User: My target is a four helix bundle protein from Clostridium, and my binder is a nanobody. Where do they meet?

Target: MKTLIKSKNYLEELKGVEIEMREFRDLKAYKIAMELATECREIANQLPEFEETILSDQLRRSVSKLCPQVAEGKGQFYKKEEMRFYSIATGSVCETQCHLELCLACGYITEEKFRELDNKANQFKALVIKYVQKLINE

Starting nanobody: EVQLVESGGGLVQAGGSLRLFCAASGFSVSSNHMAWLRQAPGKRREWVALIYSGGATVYADSVKDRFTISRDNAKNTVSLQMNSLKPEDTAIYFCARYRGRTFDLWGQGTQVTVSS

The predicted pose of the binder on its target:
Amino acid sequence: MKTLIKSKNYLEELKGVEIEMREFRDLKAYKIAMELATECREIANQLPEFEETILSDQLRRSVSKLCPQVAEGKGQFYKKEEMRFYSIATGSVCETQCHLELCLACGYITEEKFRELDNKANQFKALVIKYVQKLINE
Amino acid sequence: EVQLVESGGGLVQAGGSLRLFCAASGFSVSSNHMAWLRQAPGKRREWVALIYSGGATVYADSVKDRFTISRDNAKNTVSLQMNSLKPEDTAIYFCARYRGRTFDLWGQGTQVTVSS
């Protein structure tokens, strides 16, 4: 009885909702995240050996989360869960920006390369924020 | 045409100093990671010093505190200042462009011989 009541409440939230095919590959934020991931992984591979378990590892881990977090968000049925994944993605890209700034401060990359990637990260954030704002206004 | 040309090699007595030069053409050293490597007779080629595009430098333990890698962006050159030279430093020295995990462009090399 109690279990059926909880299941019924879950089904009630989906009642009347048309479940559409949700494609994440067409999202502009997903494409930018893929570009960031590939470029940041190249930087991480080039850093000095002593960075391999520190900055290289941290940069790889933070930037590699962007694509899955956007894809997972787009795959949600509930817009509150979709917005939650996008919020987590903005945190991950901020962490990526921090690691890139440290690469610049240590002299591993040029200011020009840093600004290029930082601009892409800001574009990613702007798009993800726009997705959340659209979900709020629906 | 993309190339690297080393110069400045020669014969020097132990304890002496020598400065190697690498002239790059067809690309900018300031936008690339650049390295010096060396190959002693009968040994594998080993990296010696690396300068990152952002200016950071790293050295092999065998040359740390004796060798200095630097670049002149206006002349598009990379240099290796070698101080307190030892007979063990005798090798052909190569300038190379580092692409992460590998080097994609090499010079012909310049001979450094350190006599005891």

Expert: The site joins two stretches of helix and loop on the target, roughly Asn45 to Glu52 and Cys106 to Lys113. The nanobody's CDR2 lies against target Pro48, Gly107 and Tyr108, while CDR1 and CDR3 gather around target Gln46. Numbering is sequential along each chain, not an antibody scheme. All structures and outcomes here are computed predictions rather than laboratory measurements.

User: What happens if I change the nanobody's glycine 54 to serine, alanine 56 to tyrosine and glycine 100 to threonine?

Expert: Gly54 and Ala56 form backbone hydrogen bonds with target Gly107, Ala56 also rests against target Tyr108, and Gly100 grazes target Asn45 and Gln46. Predicted affinity decreases sharply. No reliable pose emerges, and the three replacements cannot be judged separately.

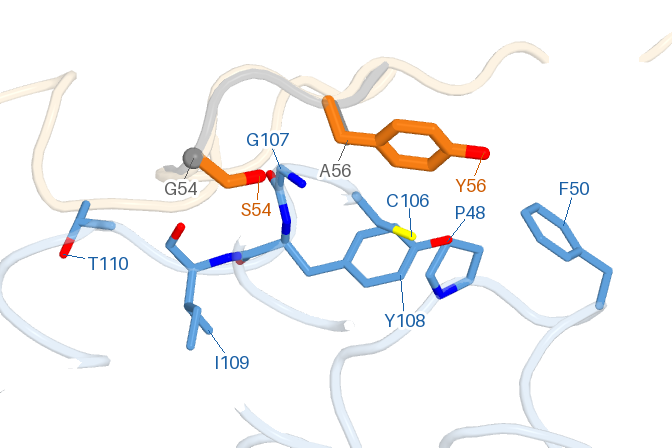
Alanine 56 to tyrosine and glycine 54 to serine, overlaid on the earlier pose near target Phe50 and Gly107, with old side chains gray, new ones orange and target residues blue. Throughout, dashed lines are the polar contacts of just the one model drawn; only those that persist from model to model count as bonds in the text.

User: How about tyrosine 98 to phenylalanine with arginine 101 to isoleucine?

Expert: Tyr98 leans on target Gln46, while Arg101 hydrogen-bonds to target Asn45 and sits near the like-charged target Arg60. This mutant is predicted to diminish binding greatly. Its placement is uncertain, but losing polar groups may cost more than easing the repulsion gains.

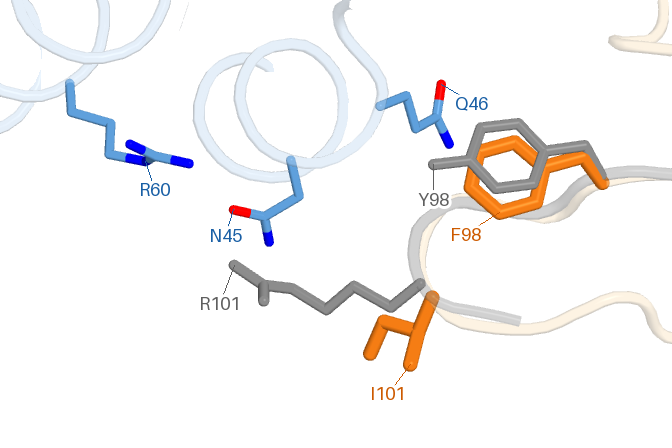
Arginine 101 to isoleucine and tyrosine 98 to phenylalanine, on the earlier pose beside target Asn45, Gln46 and Arg60.

User: And tyrosine 52 to glycine, serine 53 to leucine and glycine 54 to glutamate?

Expert: Tyr52 hydrogen-bonds to the target's Gln46 backbone and covers its Leu47, Pro48 and Tyr108. Ser53 skims target Tyr108 to Thr110, and Gly54 holds target Gly107. Predicted affinity decreases steeply, with no dependable pose. Removing the ring plausibly hollows out the interface, though the other replacements may contribute.

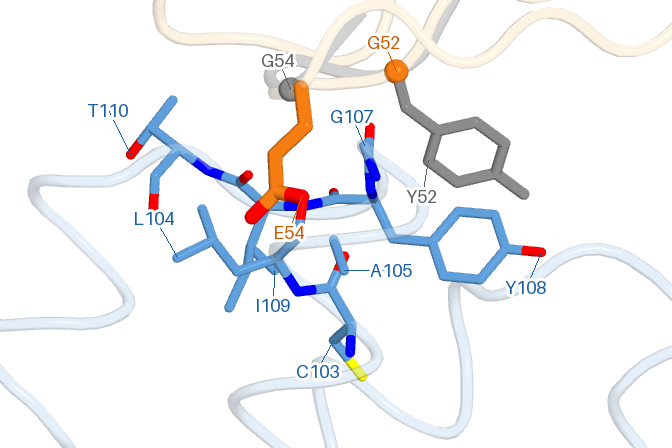
Tyrosine 52 to glycine and glycine 54 to glutamate, on the earlier pose near target Gly107 and Tyr108.

User: What about glycine 54 to isoleucine with tyrosine 98 to threonine?

Expert: Gly54 bonds to target Gly107, and Tyr98 lies against target Gln46. A large decrease in predicted affinity follows, and the pose is unresolved. A branched side chain might crowd the CDR2 turn, while threonine may fall short of the target.

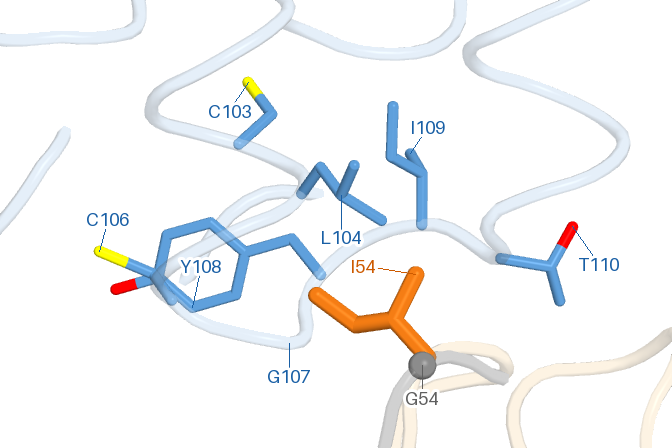
Glycine 54 to isoleucine, on the earlier pose by target Cys106 through Thr110.

User: Suppose I change glycine 54 to aspartate and alanine 56 to serine.

Expert: Both original residues bond to the target's Gly107 backbone, and Ala56 also contacts its Tyr108. The pair is predicted to diminish binding severely. Without a trustworthy pose, I can only infer that even small polar side chains may disturb this close backbone fit.

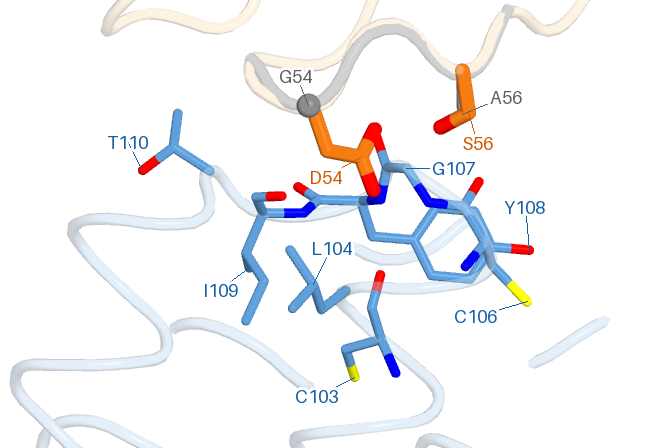
Glycine 54 to aspartate and alanine 56 to serine, on the earlier pose at target Gly107 and Tyr108.

User: What does glycine 54 to serine do alongside arginine 99 to tyrosine?

Expert: Gly54 pairs with target Gly107, whereas Arg99 only brushes target Gln46. Again predicted affinity decreases greatly, and no clear pose forms. Suspicion falls on position 54, since glycine allows backbone angles that strain other residues.

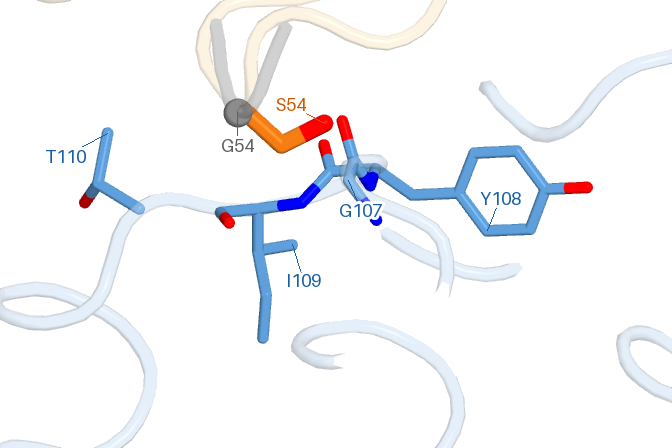
Glycine 54 to serine, on the earlier pose next to target Gly107 through Thr110.

User: And serine 31 to asparagine with tyrosine 52 to tryptophan?

Expert: Ser31 has no lasting contact. Tyr52 bonds to the target's Gln46 backbone and lies across its Gln46, Leu47, Pro48 and Tyr108. Predicted affinity increases, making this mutant the running best. Trp52 keeps the hydrogen bond and the packing against those last three, while Asn31 finds no steady partner. The broader indole may cover this largely nonpolar patch better, although no added contact explains the gain.

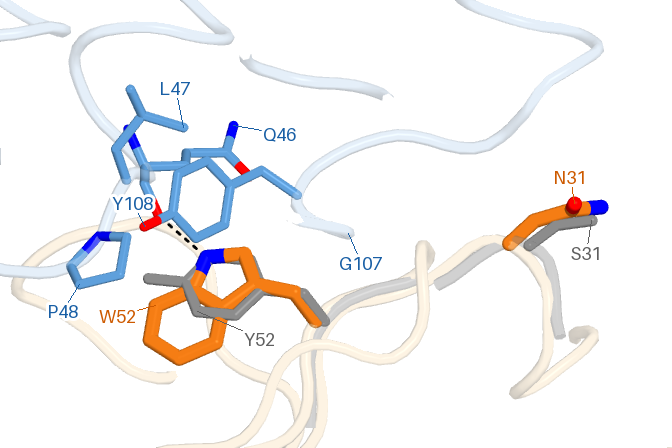
Tyrosine 52 to tryptophan and serine 31 to asparagine, with target Gln46, Pro48 and Tyr108.

User: From there, what about histidine 33 to asparagine, valine 58 to isoleucine and tyrosine 98 to arginine?

Expert: His33 hydrogen-bonds to target Gln46, Val58 rests on target Pro48, and Tyr98 now just grazes target Gln46 and Leu47. Together the replacements are predicted to boost binding, and all three carry forward. Asn33 gives up its bond, but Arg98 bonds to the target's Gln46 backbone, and the longer Ile58 also reaches target Phe50.

Elsewhere in the nanobody, Ser53 gains a hydrogen bond to the target's Tyr108 backbone, the Gly100 backbone bonds to target Gln46, and Arg101 settles on target Glu49, away from target Arg60. The benefit may come from this wider rearrangement.

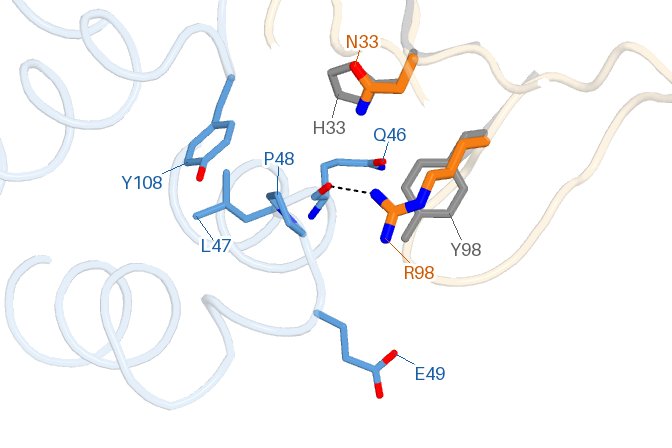
Tyrosine 98 to arginine and histidine 33 to asparagine, with target Gln46 through Glu49.

User: What follows from serine 53 to asparagine and arginine 101 to serine?

Expert: Ser53 bonds to the target's Tyr108 backbone. Arg101 lies along target Glu49 and Glu52, forming a salt bridge with the latter. Against the running best, predicted affinity decreases sharply. Asn53 touches target Thr110 instead, and Ser101 scarcely reaches target Asn45. Losing both the hydrogen bond and the charge pairing is the likely cause.

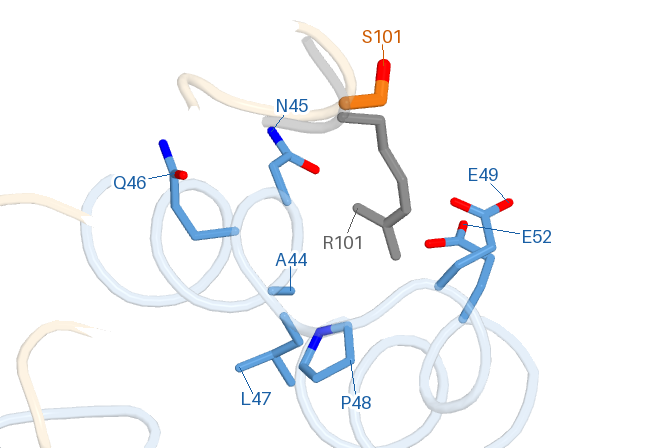
Arginine 101 to serine, with target Asn45, Glu49 and Glu52.

User: How does serine 53 to phenylalanine fare with arginine 99 to leucine?

Expert: Ser53 has its bond to target Tyr108, and Arg99 lightly touches target Gln46. The mutant is predicted to diminish binding substantially and lacks a convincing pose. Phenylalanine has no hydroxyl for that bond and may be too bulky here.

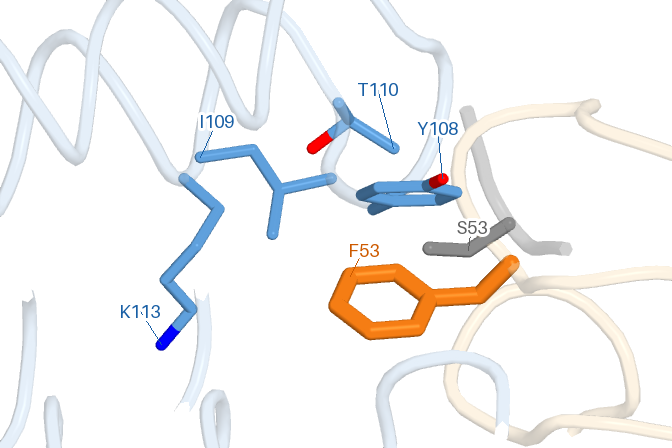
Serine 53 to phenylalanine, with target Tyr108, Thr110 and Lys113.

User: Consider tryptophan 52 to phenylalanine with glycine 54 to serine.

Expert: Trp52 bonds to the target's Gln46 backbone and covers its Leu47, Pro48 and Tyr108, while Gly54 holds target Gly107. Predicted affinity decreases heavily, leaving the pose uncertain. Phenylalanine's ring cannot donate that hydrogen bond, which could compound strain at position 54.

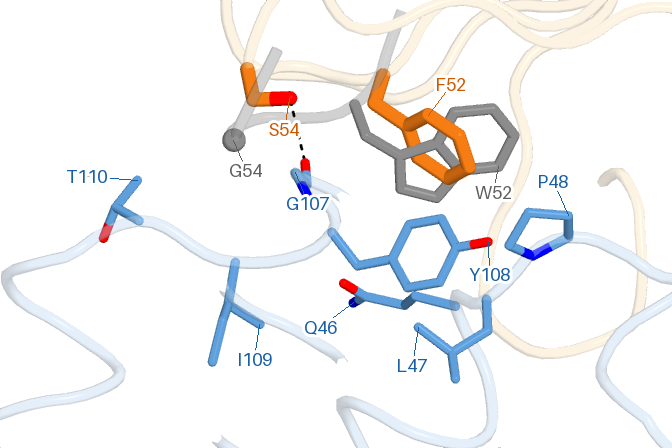
Tryptophan 52 to phenylalanine and glycine 54 to serine, with target Gln46, Pro48 and Gly107.

User: What about serine 53 to tyrosine and alanine 56 to methionine?

Expert: Ser53 bonds to the target's Tyr108 backbone, and Ala56 sits against its Gly107 and Tyr108. These replacements are predicted to diminish binding greatly. Met56 keeps the backbone bond to target Gly107 and adds target Phe50 and Cys106, while Tyr53 trades its hydrogen bond for contact with target Ile109 and Thr110. The extra packing apparently cannot make up for losing the small, bonded serine.

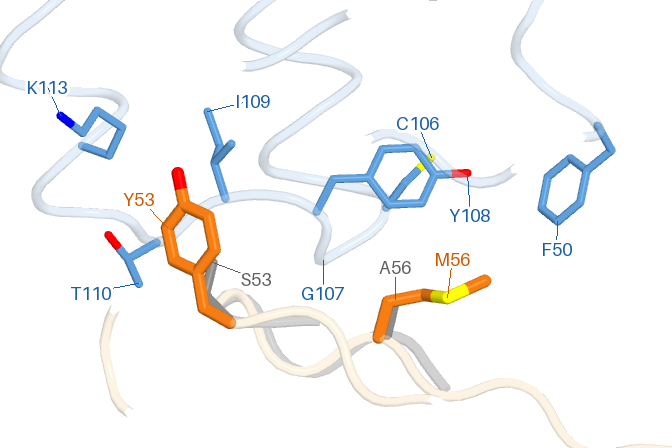
Alanine 56 to methionine and serine 53 to tyrosine, with target Phe50, Tyr108 and Thr110.

User: And tryptophan 52 to tyrosine with glycine 54 to valine?

Expert: Trp52 spans the patch around target Pro48, and Gly54 bonds to target Gly107. Predicted affinity decreases by a wide margin, with no settled pose. Tyrosine fits in the starting design, so valine in the turn seems the larger problem.

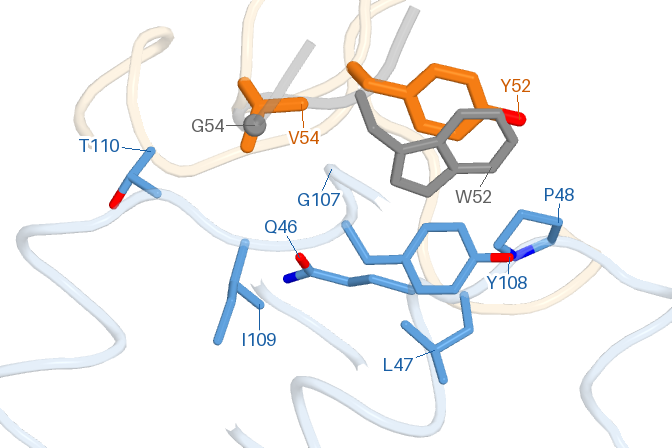
Tryptophan 52 to tyrosine and glycine 54 to valine, with target Pro48, Gly107 and Tyr108.

User: What if tryptophan 52 to tyrosine comes with isoleucine 58 to lysine and arginine 99 to alanine?

Expert: Trp52 covers that same patch, Ile58 contacts target Pro48 and Phe50, and Arg99 skims target Gln46. The combination is predicted to diminish binding drastically. There is no reliable pose to inspect, but lysine's charge may suit those nonpolar neighbors poorly.

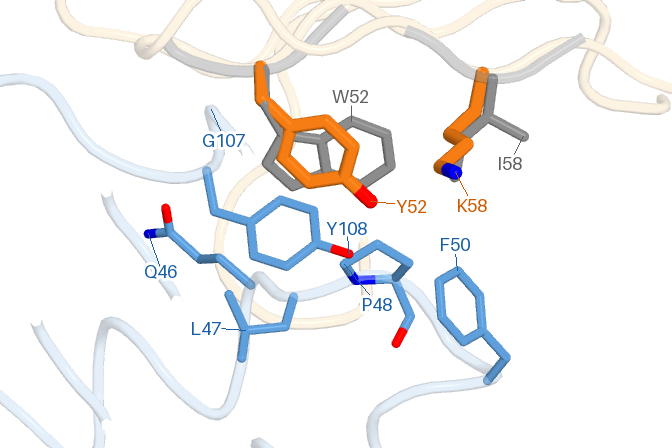
Tryptophan 52 to tyrosine and isoleucine 58 to lysine, with target Pro48 and Phe50.

User: How about valine 29 to isoleucine with alanine 56 to tyrosine?

Expert: Val29 has no steady target contact, while Ala56 bonds to target Gly107 and touches target Tyr108. Predicted affinity increases, and this becomes the running best. Tyr56 retains those contacts and adds target Pro48 and Phe50. Ile29 stays out of the interface, though nanobody Asn31 gains a hydrogen bond to target Thr110. Aromatic packing plausibly helps, and Ile29 might adjust CDR1. Tyr56 also appears in the first mutant, suggesting that its companions or background cause that loss.

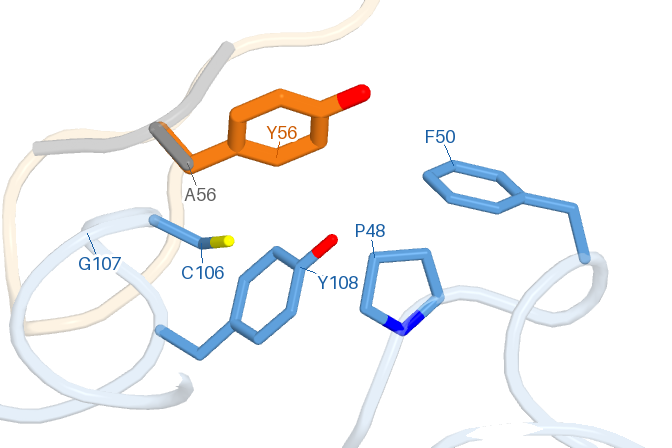
Alanine 56 to tyrosine, with target Pro48, Phe50 and Tyr108.

User: On that design, what do tryptophan 52 to tyrosine and arginine 99 to alanine do?

Expert: Trp52 still bonds to the target's Gln46 backbone beside its Pro48, and Arg99 hardly meets target Gln46. Here predicted affinity decreases. Tyr52 keeps the bond, and Ala99 grazes target Glu42 and Gln46. Nanobody Arg98 loses its bond to target Gln46 and merely rests against it, while the nanobody's Gly100 backbone gains one to target Glu42. The smaller ring or this shift in CDR3 could be responsible.

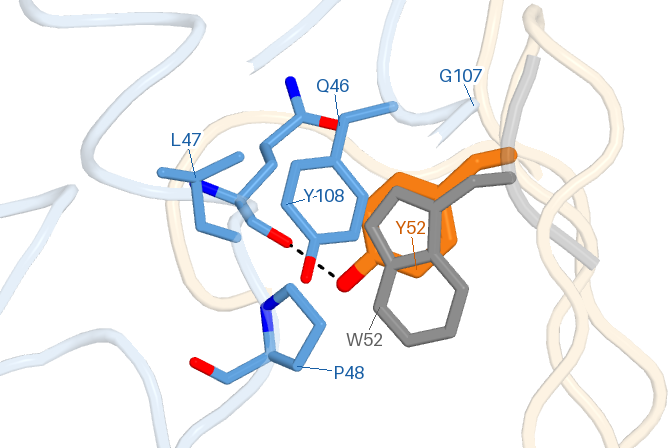
Tryptophan 52 to tyrosine, with target Gln46, Pro48 and Tyr108.

User: And serine 30 to glycine with glycine 54 to serine?

Expert: Ser30 brushes target Thr110, and Gly54 bonds to target Gly107. This mutant is predicted to diminish binding severely, and no credible pose results. With Ser30 so peripheral, disruption at position 54 is the likelier explanation.

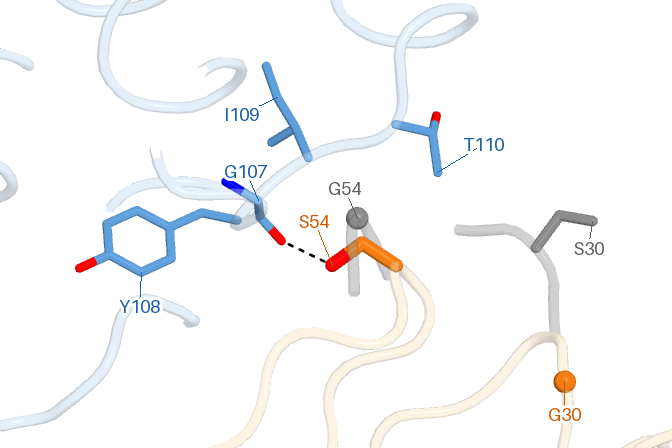
Glycine 54 to serine and serine 30 to glycine, with target Gly107 through Thr110.

User: Which design is best overall, and what does this target want?

Expert: The best carries Ile29, Asn31, Asn33, Trp52, Tyr56, Ile58 and Arg98, and its predicted affinity is far above that of the start.

Final nanobody: EVQLVESGGGLVQAGGSLRLFCAASGFSISNNNMAWLRQAPGKRREWVALIWSGGYTIYADSVKDRFTISRDNAKNTVSLQMNSLKPEDTAIYFCARRRGRTFDLWGQGTQVTVSS

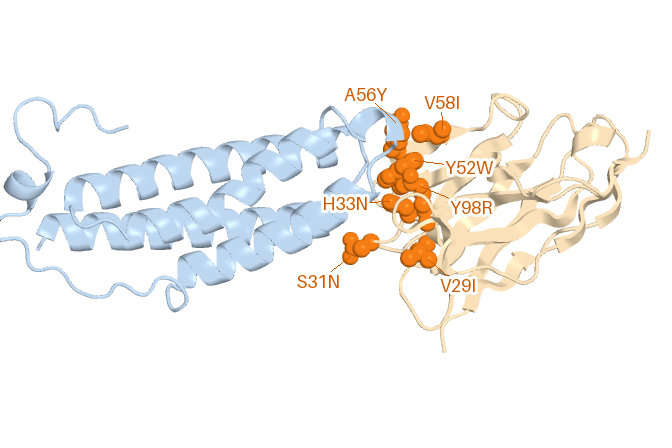
The whole final complex, with the target pale blue, the binder pale orange and side chains that differ from the start as orange spheres.

The predictions favor a compact CDR2 turn whose backbone at positions 54 to 56 bonds to target Gly107, with a small serine at 53 bonding to the target's Tyr108 backbone. Aromatic residues flank it: tryptophan at 52 covers target Leu47, Pro48 and Tyr108 and bonds to the target's Gln46 backbone, while tyrosine at 56 extends to target Phe50. Around this core they favor polar partners, with nanobody Asn31 at target Thr110, nanobody Arg98 and Gly100 at target Gln46, and the nanobody's positive Arg101 pairing with target Glu49 and Glu52.

They disfavor enlarging nanobody Ser53, shrinking Trp52 or removing the charge of Arg101. These lessons are inferences, since no replacement appears alone. The most consistent is to keep nanobody Gly54, because every mutant with a side chain there shows a large decrease in predicted affinity.